Binder design against an ArsR family regulator from Paracoccaceae

A leucine on one of the target's helices lies at the center of this site, flanked by small alanines and gripped from both sides by the starting binder. The target is an ArsR family transcriptional regulator from Paracoccaceae, and the binder is a 73-residue miniprotein. All structures are computed, and every verdict on binding comes from a predicted rating of the interface, not a measurement.

Target: MDRDQTAPPRPGARFDPGGTSEAAMQAASFLKALAHEGRLEILCQLIDGERSVTELEERLQMPQSKVSQLLMRLRAERIVEARRDGRNVLYRIERPEIAEVIAVLRRSFCQV

Starting binder: DVVKELFEEILEGLREMVREGARKDPRKARRLERKLRRIEEILNAPEALSPRDVEKIFRRAVKLADELEKLLQ

Co-folded model of the target and the binder:
């Protein structure tokens, strides 16, 4: 029996339970990215759709540099993604299950 | 329930960190595993997760992740 090539490695799931210690550390890093007041405030503004940095500045009364810094961390953890729309960059929550968690946490943490 | 599925994935990642930590400090890893099991009990309770349950799971998982990162340094 010829040994077939094994299936390609599984695509990198965010929290691959069979993964290495690096995959396990991704779960911790993801949790800590969410556990930040400023990042949660941004995520609350994104529950219902995409927003630009300028819209986030206005709604949160935060300087552009702060909003950009917070978004950079969220993007690095793949919690948000950016999409170009002409001259604007729009951010949105990347996965709907994350939006659901933020919606549940909103009661305790975000201004509604 | 997508919220439960997400936390199941997260807690499995933390369980892997506990397993790795047991090689470095078995006593501390056992204490952290007990904390993990208590979170799992909330997640797996027979009733649907309330918003308060979700908040409790999130808060405790964050603290546990921080402790596990320190253990694995």

The central leucine is target L31. Binder helices 1 and 3 cover it and reach a neighboring target helix running through E97 to S108. Each candidate is built on, and compared with, the working design, the best so far. Replacements are always in the binder.

Candidate 1. E20M+E55V changes a helix 1 glutamate that grazes target S21 and a helix 3 glutamate that rests on target L105 and hydrogen-bonds to S108. The pair ranks higher and becomes the working design. M20 packs against S21, while V55 keeps L105 without the hydrogen bond. Nonpolar side chains may suit these edges better than charges, though either replacement could be responsible.

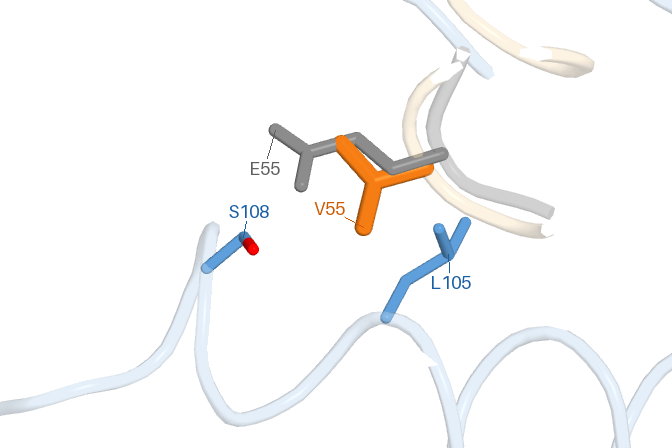
E55V beside target L105 and S108, with the old side chain gray, the new one orange and target residues blue. The close-ups each come from a single predicted structure, whose polar contacts are dashed; the text goes by what most predictions agree on, which may be fewer bonds.

Candidate 2. In I10L+D66E, the helix 1 isoleucine lies against target F15, F30 and L31, and the helix 3 aspartate forms a salt bridge with target K32. Binding is predicted to strengthen, and both replacements are kept. L10 adds target A27 to its contacts, and E66 packs on K32 without the bridge. Leucine branches farther from the backbone and may fill this hydrophobic patch better.

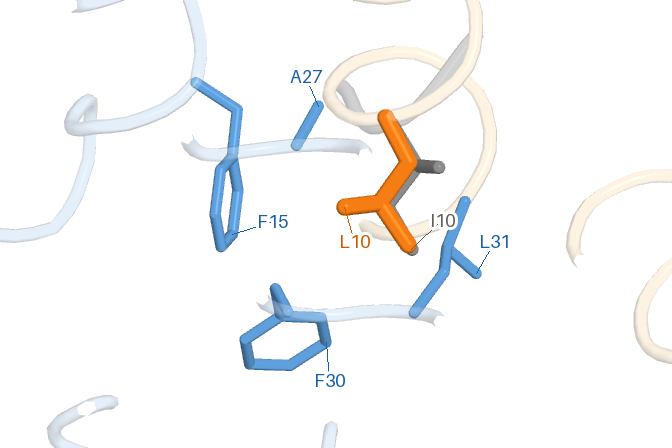
I10L among target F15, A27, F30 and L31.

Candidate 3. V55R+L72F alters helix 3 residues that only brush the target, V55 at L105 and S108, and L72 at M25. It scores below the working design. R55 hydrogen-bonds to S108, F72 finds no steady partner, and binder E16 loses target A24. With candidate 1, this suggests that a hydrogen bond to S108 is worth little.

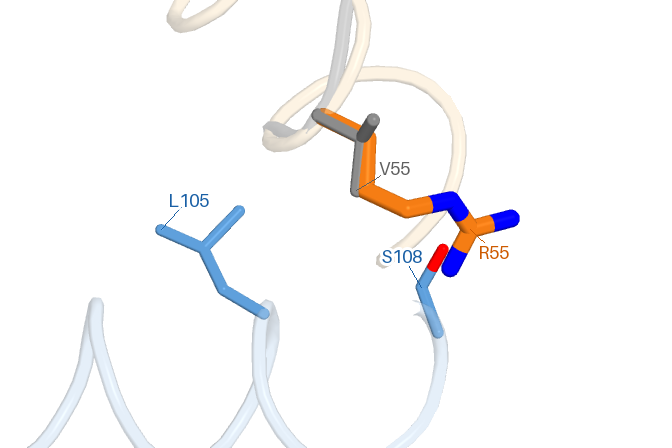
V55R near target L105 and S108.

Candidate 4. L6E+E9N acts on helix 1, where L6 packs against target F15, E97 and I98, and E9 touches F15 and pairs with target R95. The model finds it far less likely to bind and cannot place it confidently. A plausible cause is the new charge at position 6, next to hydrophobic residues and the acidic E97, although N9 may contribute.

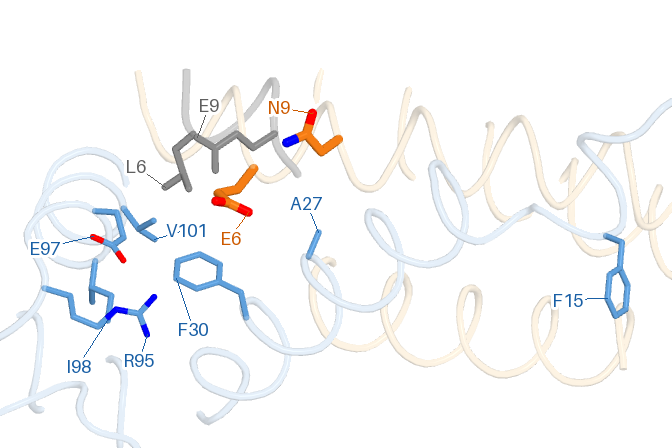
L6E+E9N with target F15, F30, R95, E97 and I98.

Candidate 5. E9P+E69Q replaces that same E9 and a helix 3 glutamate that lies on target A28 and forms a salt bridge with K32. This ranks far lower, and no reliable complex emerges. Proline probably disrupts helix 1, since it lacks a backbone hydrogen-bond donor, and glutamine gives up the charge facing K32.

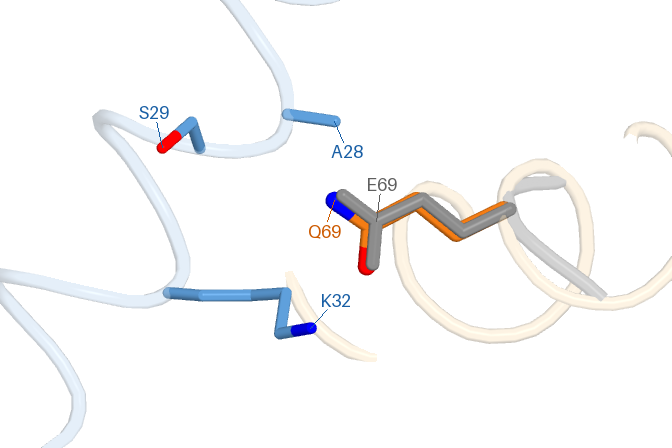
E69Q near target A28, S29 and K32, with the variant laid onto the working design's pose.

Candidate 6. V2G+A61S changes the valine at the start of helix 1, against target E97 and E100, and a helix 3 alanine on target L31. It scores above the working design and takes its place. G2 hardly reaches E97, and S61 stays on L31. Elsewhere, binder L6 gains target F30, E9 gains A13 and V55 settles onto L105. Removing the valine may let the helices seat better, but its effect is not separated from the serine's.

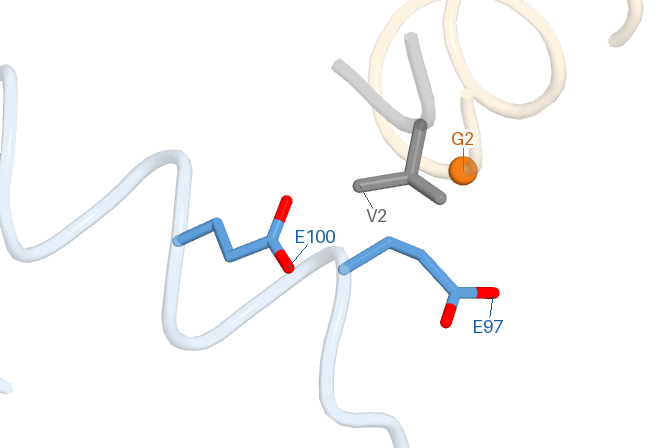
V2G beside target E97 and E100.

Candidate 7. E5R+S61R puts arginine in place of a helix 1 glutamate that skims target R10 and the serine on target L31. Predicted binding weakens sharply, leaving no trustworthy pose. Position 61 accepts alanine and serine, so a long charged side chain probably has no room there. R5 might also repel R10.

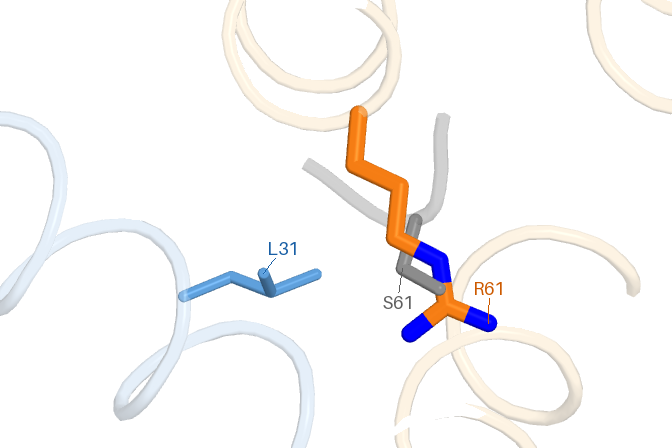
S61R at target L31.

Candidate 8. E9T+E12A removes helix 1 charges facing a target loop, where E9 touches A13, and E12 pairs with R10 and rests on P17. The ranking is about unchanged, and the working design stays. T9 touches target F15, A12 has no steady contact, and binder V3 gains target E97. The salt bridge to this loop appears dispensable.

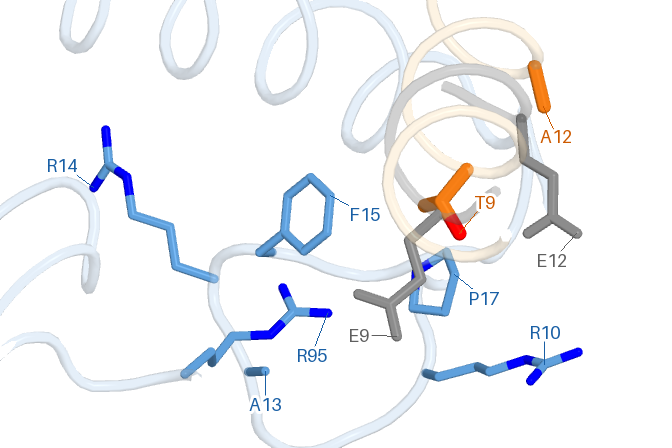
E9T+E12A along target R10, A13, F15 and P17.

Candidate 9. L10I+E69K restores isoleucine where L10 meets target F15, A27, F30 and L31, and reverses the charge paired with target K32. It ranks lower. I10 loses F15 and A27, K69 sits close to the like-charged K32, and binder E66 leaves that lysine too. Both thinner packing and repulsion could contribute.

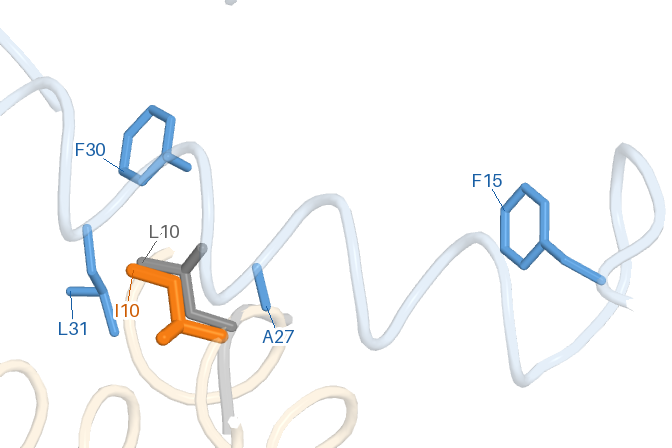
L10I among target F15, A27, F30 and L31.

Candidate 10. E9T+K70E changes the glutamate on target A13 and a helix 3 lysine with no lasting target contact. It scores level with the working design and is not adopted. Neither new residue holds a contact, and binder L10 and L14 lose target F15 and A28 respectively. The contacts do not explain why those losses cost so little.

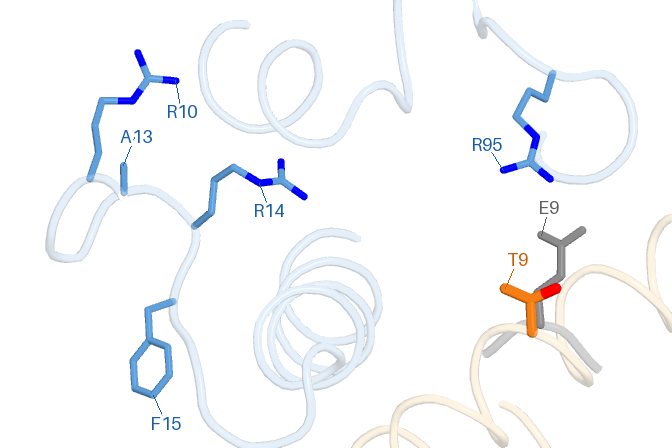
E9T near target R10, A13, F15 and R95.

Candidate 11. E9T+K63A again replaces the glutamate on target A13, now with another helix 3 lysine that lacks a steady partner. Predicted binding hardly moves, so the working design stands. Neither T9 nor A63 engages the target, which suggests that neither original side chain is essential.

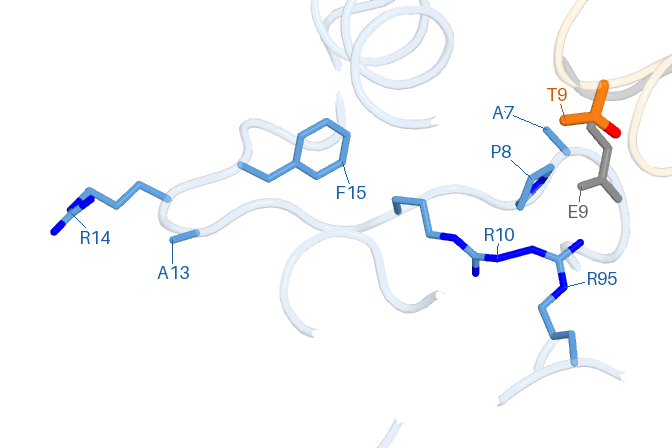
E9T beside target P8, R10, A13 and R14.

Candidate 12. L10Y+F58W enlarges L10, on the target F30 and L31 patch, and F58 of helix 3, which spans target L31, L34, A35 and L105. The result falls far below the working design. Y10 loses F15, W58 reaches target L40 and F109 but leaves L31, and binder L6 loses F30. The larger rings probably spoil a close fit, despite reaching new residues.

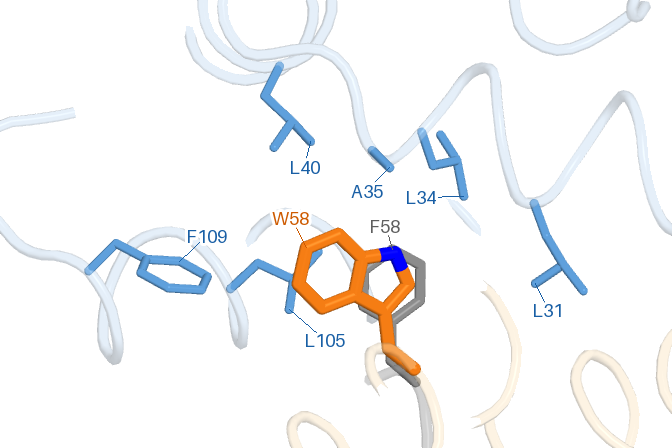
F58W among target L31, L34, A35, L40, L105 and F109.

Candidate 13. L10I+L14F changes L10 and the leucine one turn along, which covers target A28 and L31. By the model, it is less likely to bind. I10 loses target A27 while F14 picks it up, and binder S61 comes off L31. The ring may crowd the center, although isoleucine, also present in candidate 9, could account for the decline.

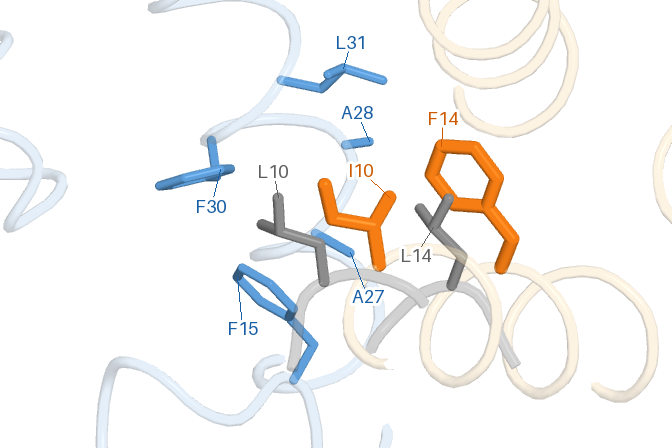
L10I+L14F over target F15, A27, A28, F30 and L31.

Candidate 14. E9S+L10P replaces the helix 1 neighbors on target A13 and on the F30 and L31 patch. Binding is predicted to weaken. S9 has no steady partner, P10 keeps only F30 and L31, and binder F58 loses L31. The G2 backbone gains a hydrogen bond to target E100, but binder E5 approaches the like-charged target E97. Proline likely distorts the helix while covering less of the patch.

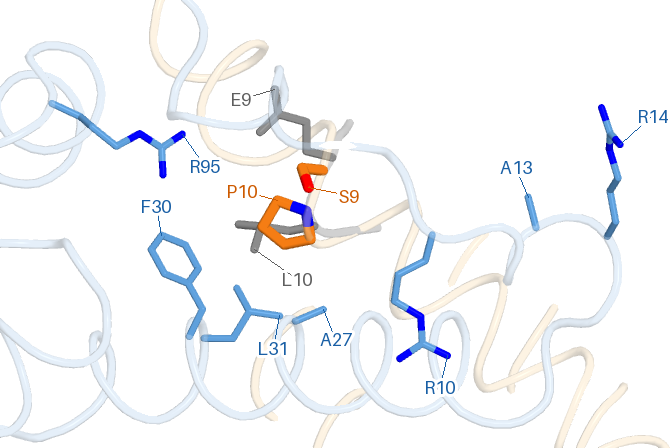
E9S+L10P near target R10, A13, A27, F30 and L31.

Candidate 15. M17Y+V62L enlarges a helix 1 methionine lying across target A24, M25 and A28, and a helix 3 valine on target L31 and A35. The pair ranks below the working design. Y17 and binder L14 both lose A28, while L62 reaches target K32 and binder E66 loses it. Extra bulk may hold the binder off this shallow surface.

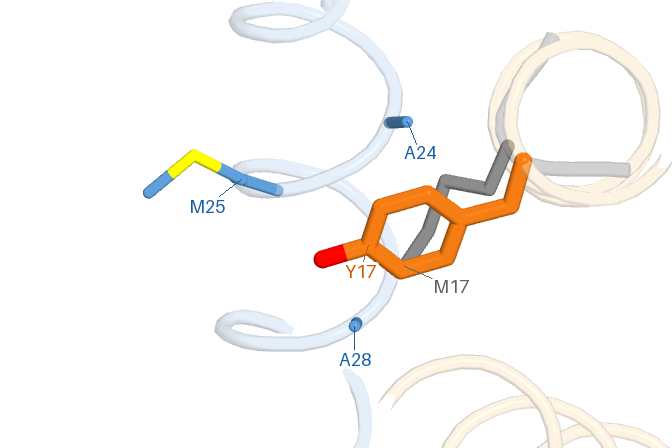
M17Y over target A24, M25 and A28.

Candidate 16. G13D+M17V changes a helix 1 glycine that just reaches target A24 and A27, along with the methionine on A24, M25 and A28. It scores lower. D13 presses on A27, V17 retains only A24, and binder L14 loses target L31. Valine seems too short to span the patch, and aspartate brings a charge against a nonpolar surface.

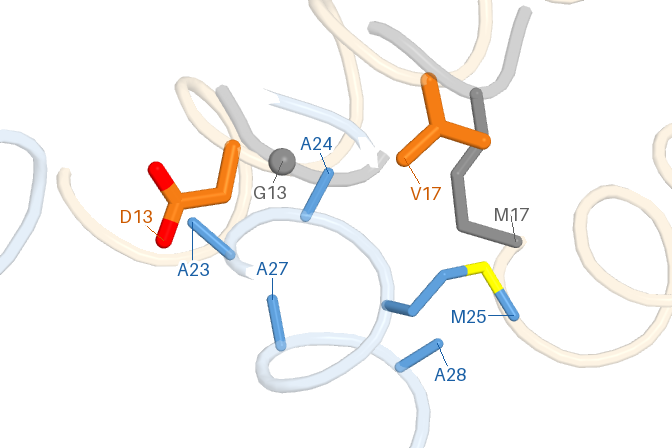
G13D+M17V beside target A23, A24, M25, A27 and A28.

Candidate 17. L10D+F58L replaces L10 and F58, which both touch target L31, from helices 1 and 3 respectively. The model predicts much weaker binding. D10 keeps only F30 and L31, and L58 touches just A35. Burying a carboxylate is probably costly, and leucine no longer bridges to target L105.

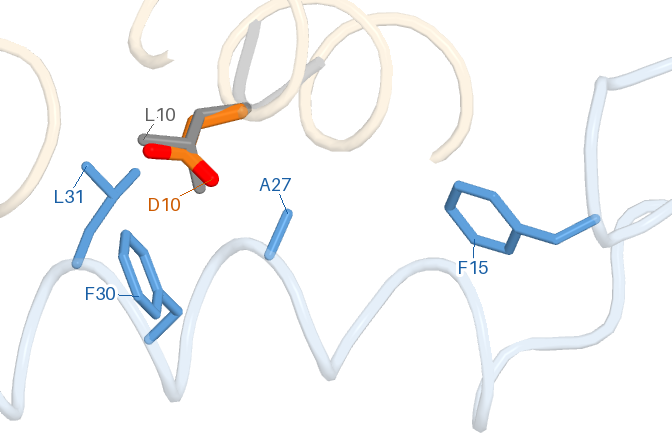
L10D among target F15, A27, F30 and L31.

Candidate 18. E9D+E12K shortens the glutamate on target A13 and reverses the charge of the one contacting target R10 and P17. It ranks about the same and is not carried forward. D9 forms its own salt bridge with R10 and touches target G12, while K12 grazes D16 and P17. The loop seems to accommodate different charge arrangements.

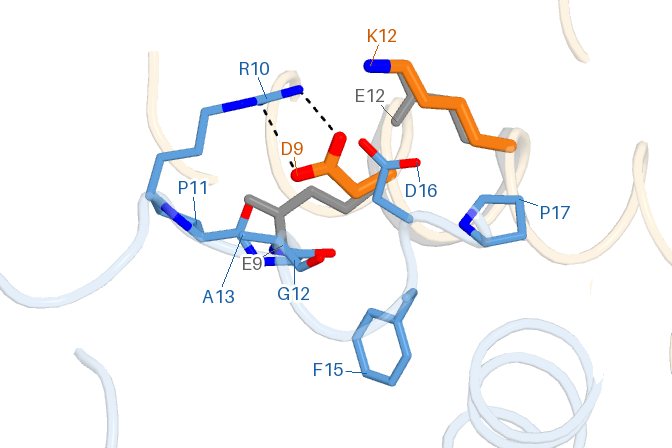
E9D+E12K along target R10, G12, A13, D16 and P17.

Candidate 19. E9S+A65F changes the glutamate on target A13 and a helix 3 alanine facing target A28. Its rank drops steeply. S9 makes no steady contact, and F65 meets A28, L31 and K32 as the binder shifts. Binder L10, L14 and E16 lose target F15, A28 and A24 respectively. Since position 9 tolerates threonine and aspartate, a ring wedged into a tight gap is the likelier cause.

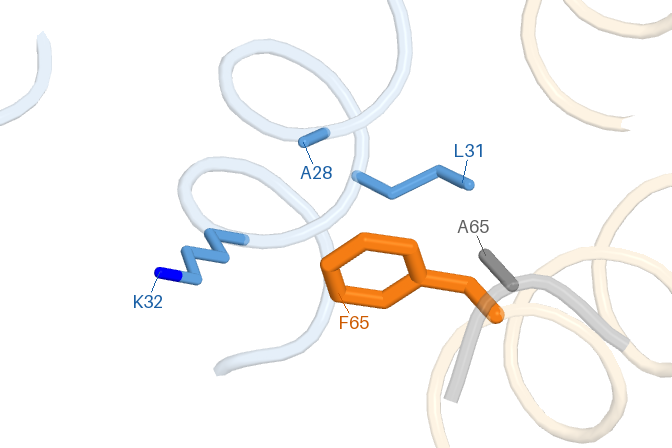
A65F against target A28, L31 and K32.

Candidate 6 is the best design overall, carrying V2G+I10L+E20M+E55V+A61S+D66E. It ranks far above the starting binder, and its interface is predicted with confidence.

Final binder: DGVKELFEELLEGLREMVRMGARKDPRKARRLERKLRRIEEILNAPEALSPRDVVKIFRRSVKLAEELEKLLQ

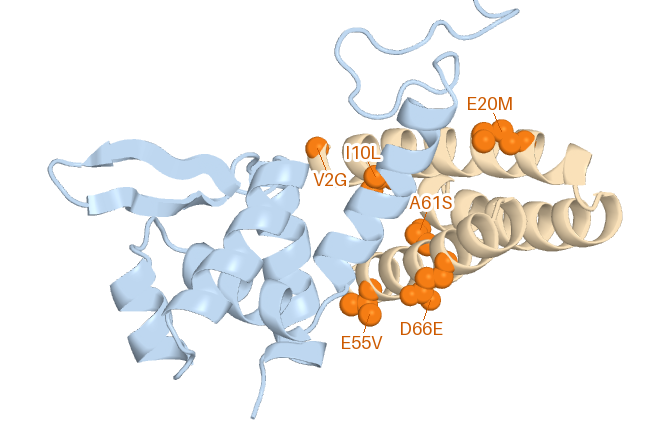
The whole final complex, with the target pale blue, the binder pale orange and side chains that differ from the start as orange spheres.

The predictions favor a closely fitted hydrophobic face around target L31, though paired replacements leave each position's share uncertain. On binder helix 1, that means leucine at 6 against target F30 and I98, leucine at 10 and 14 over L31, and flexible methionine at 17 across A24, M25 and A28. On helix 3, it means phenylalanine at 58, bridging target L31 and L105, with valine at 62 and small residues at 61 and 65.

At the edges, the model favors designs with glycine at binder position 2, methionine at 20, valine at 55 and glutamates at 66 and 69 beside target K32. Positions 9 and 12, facing the target loop, and positions 63 and 70 appear to allow more freedom. The predictions argue against charges in the hydrophobic center, proline within helix 1, a positive charge beside K32, and larger side chains where the fit is already close, even when they add contacts.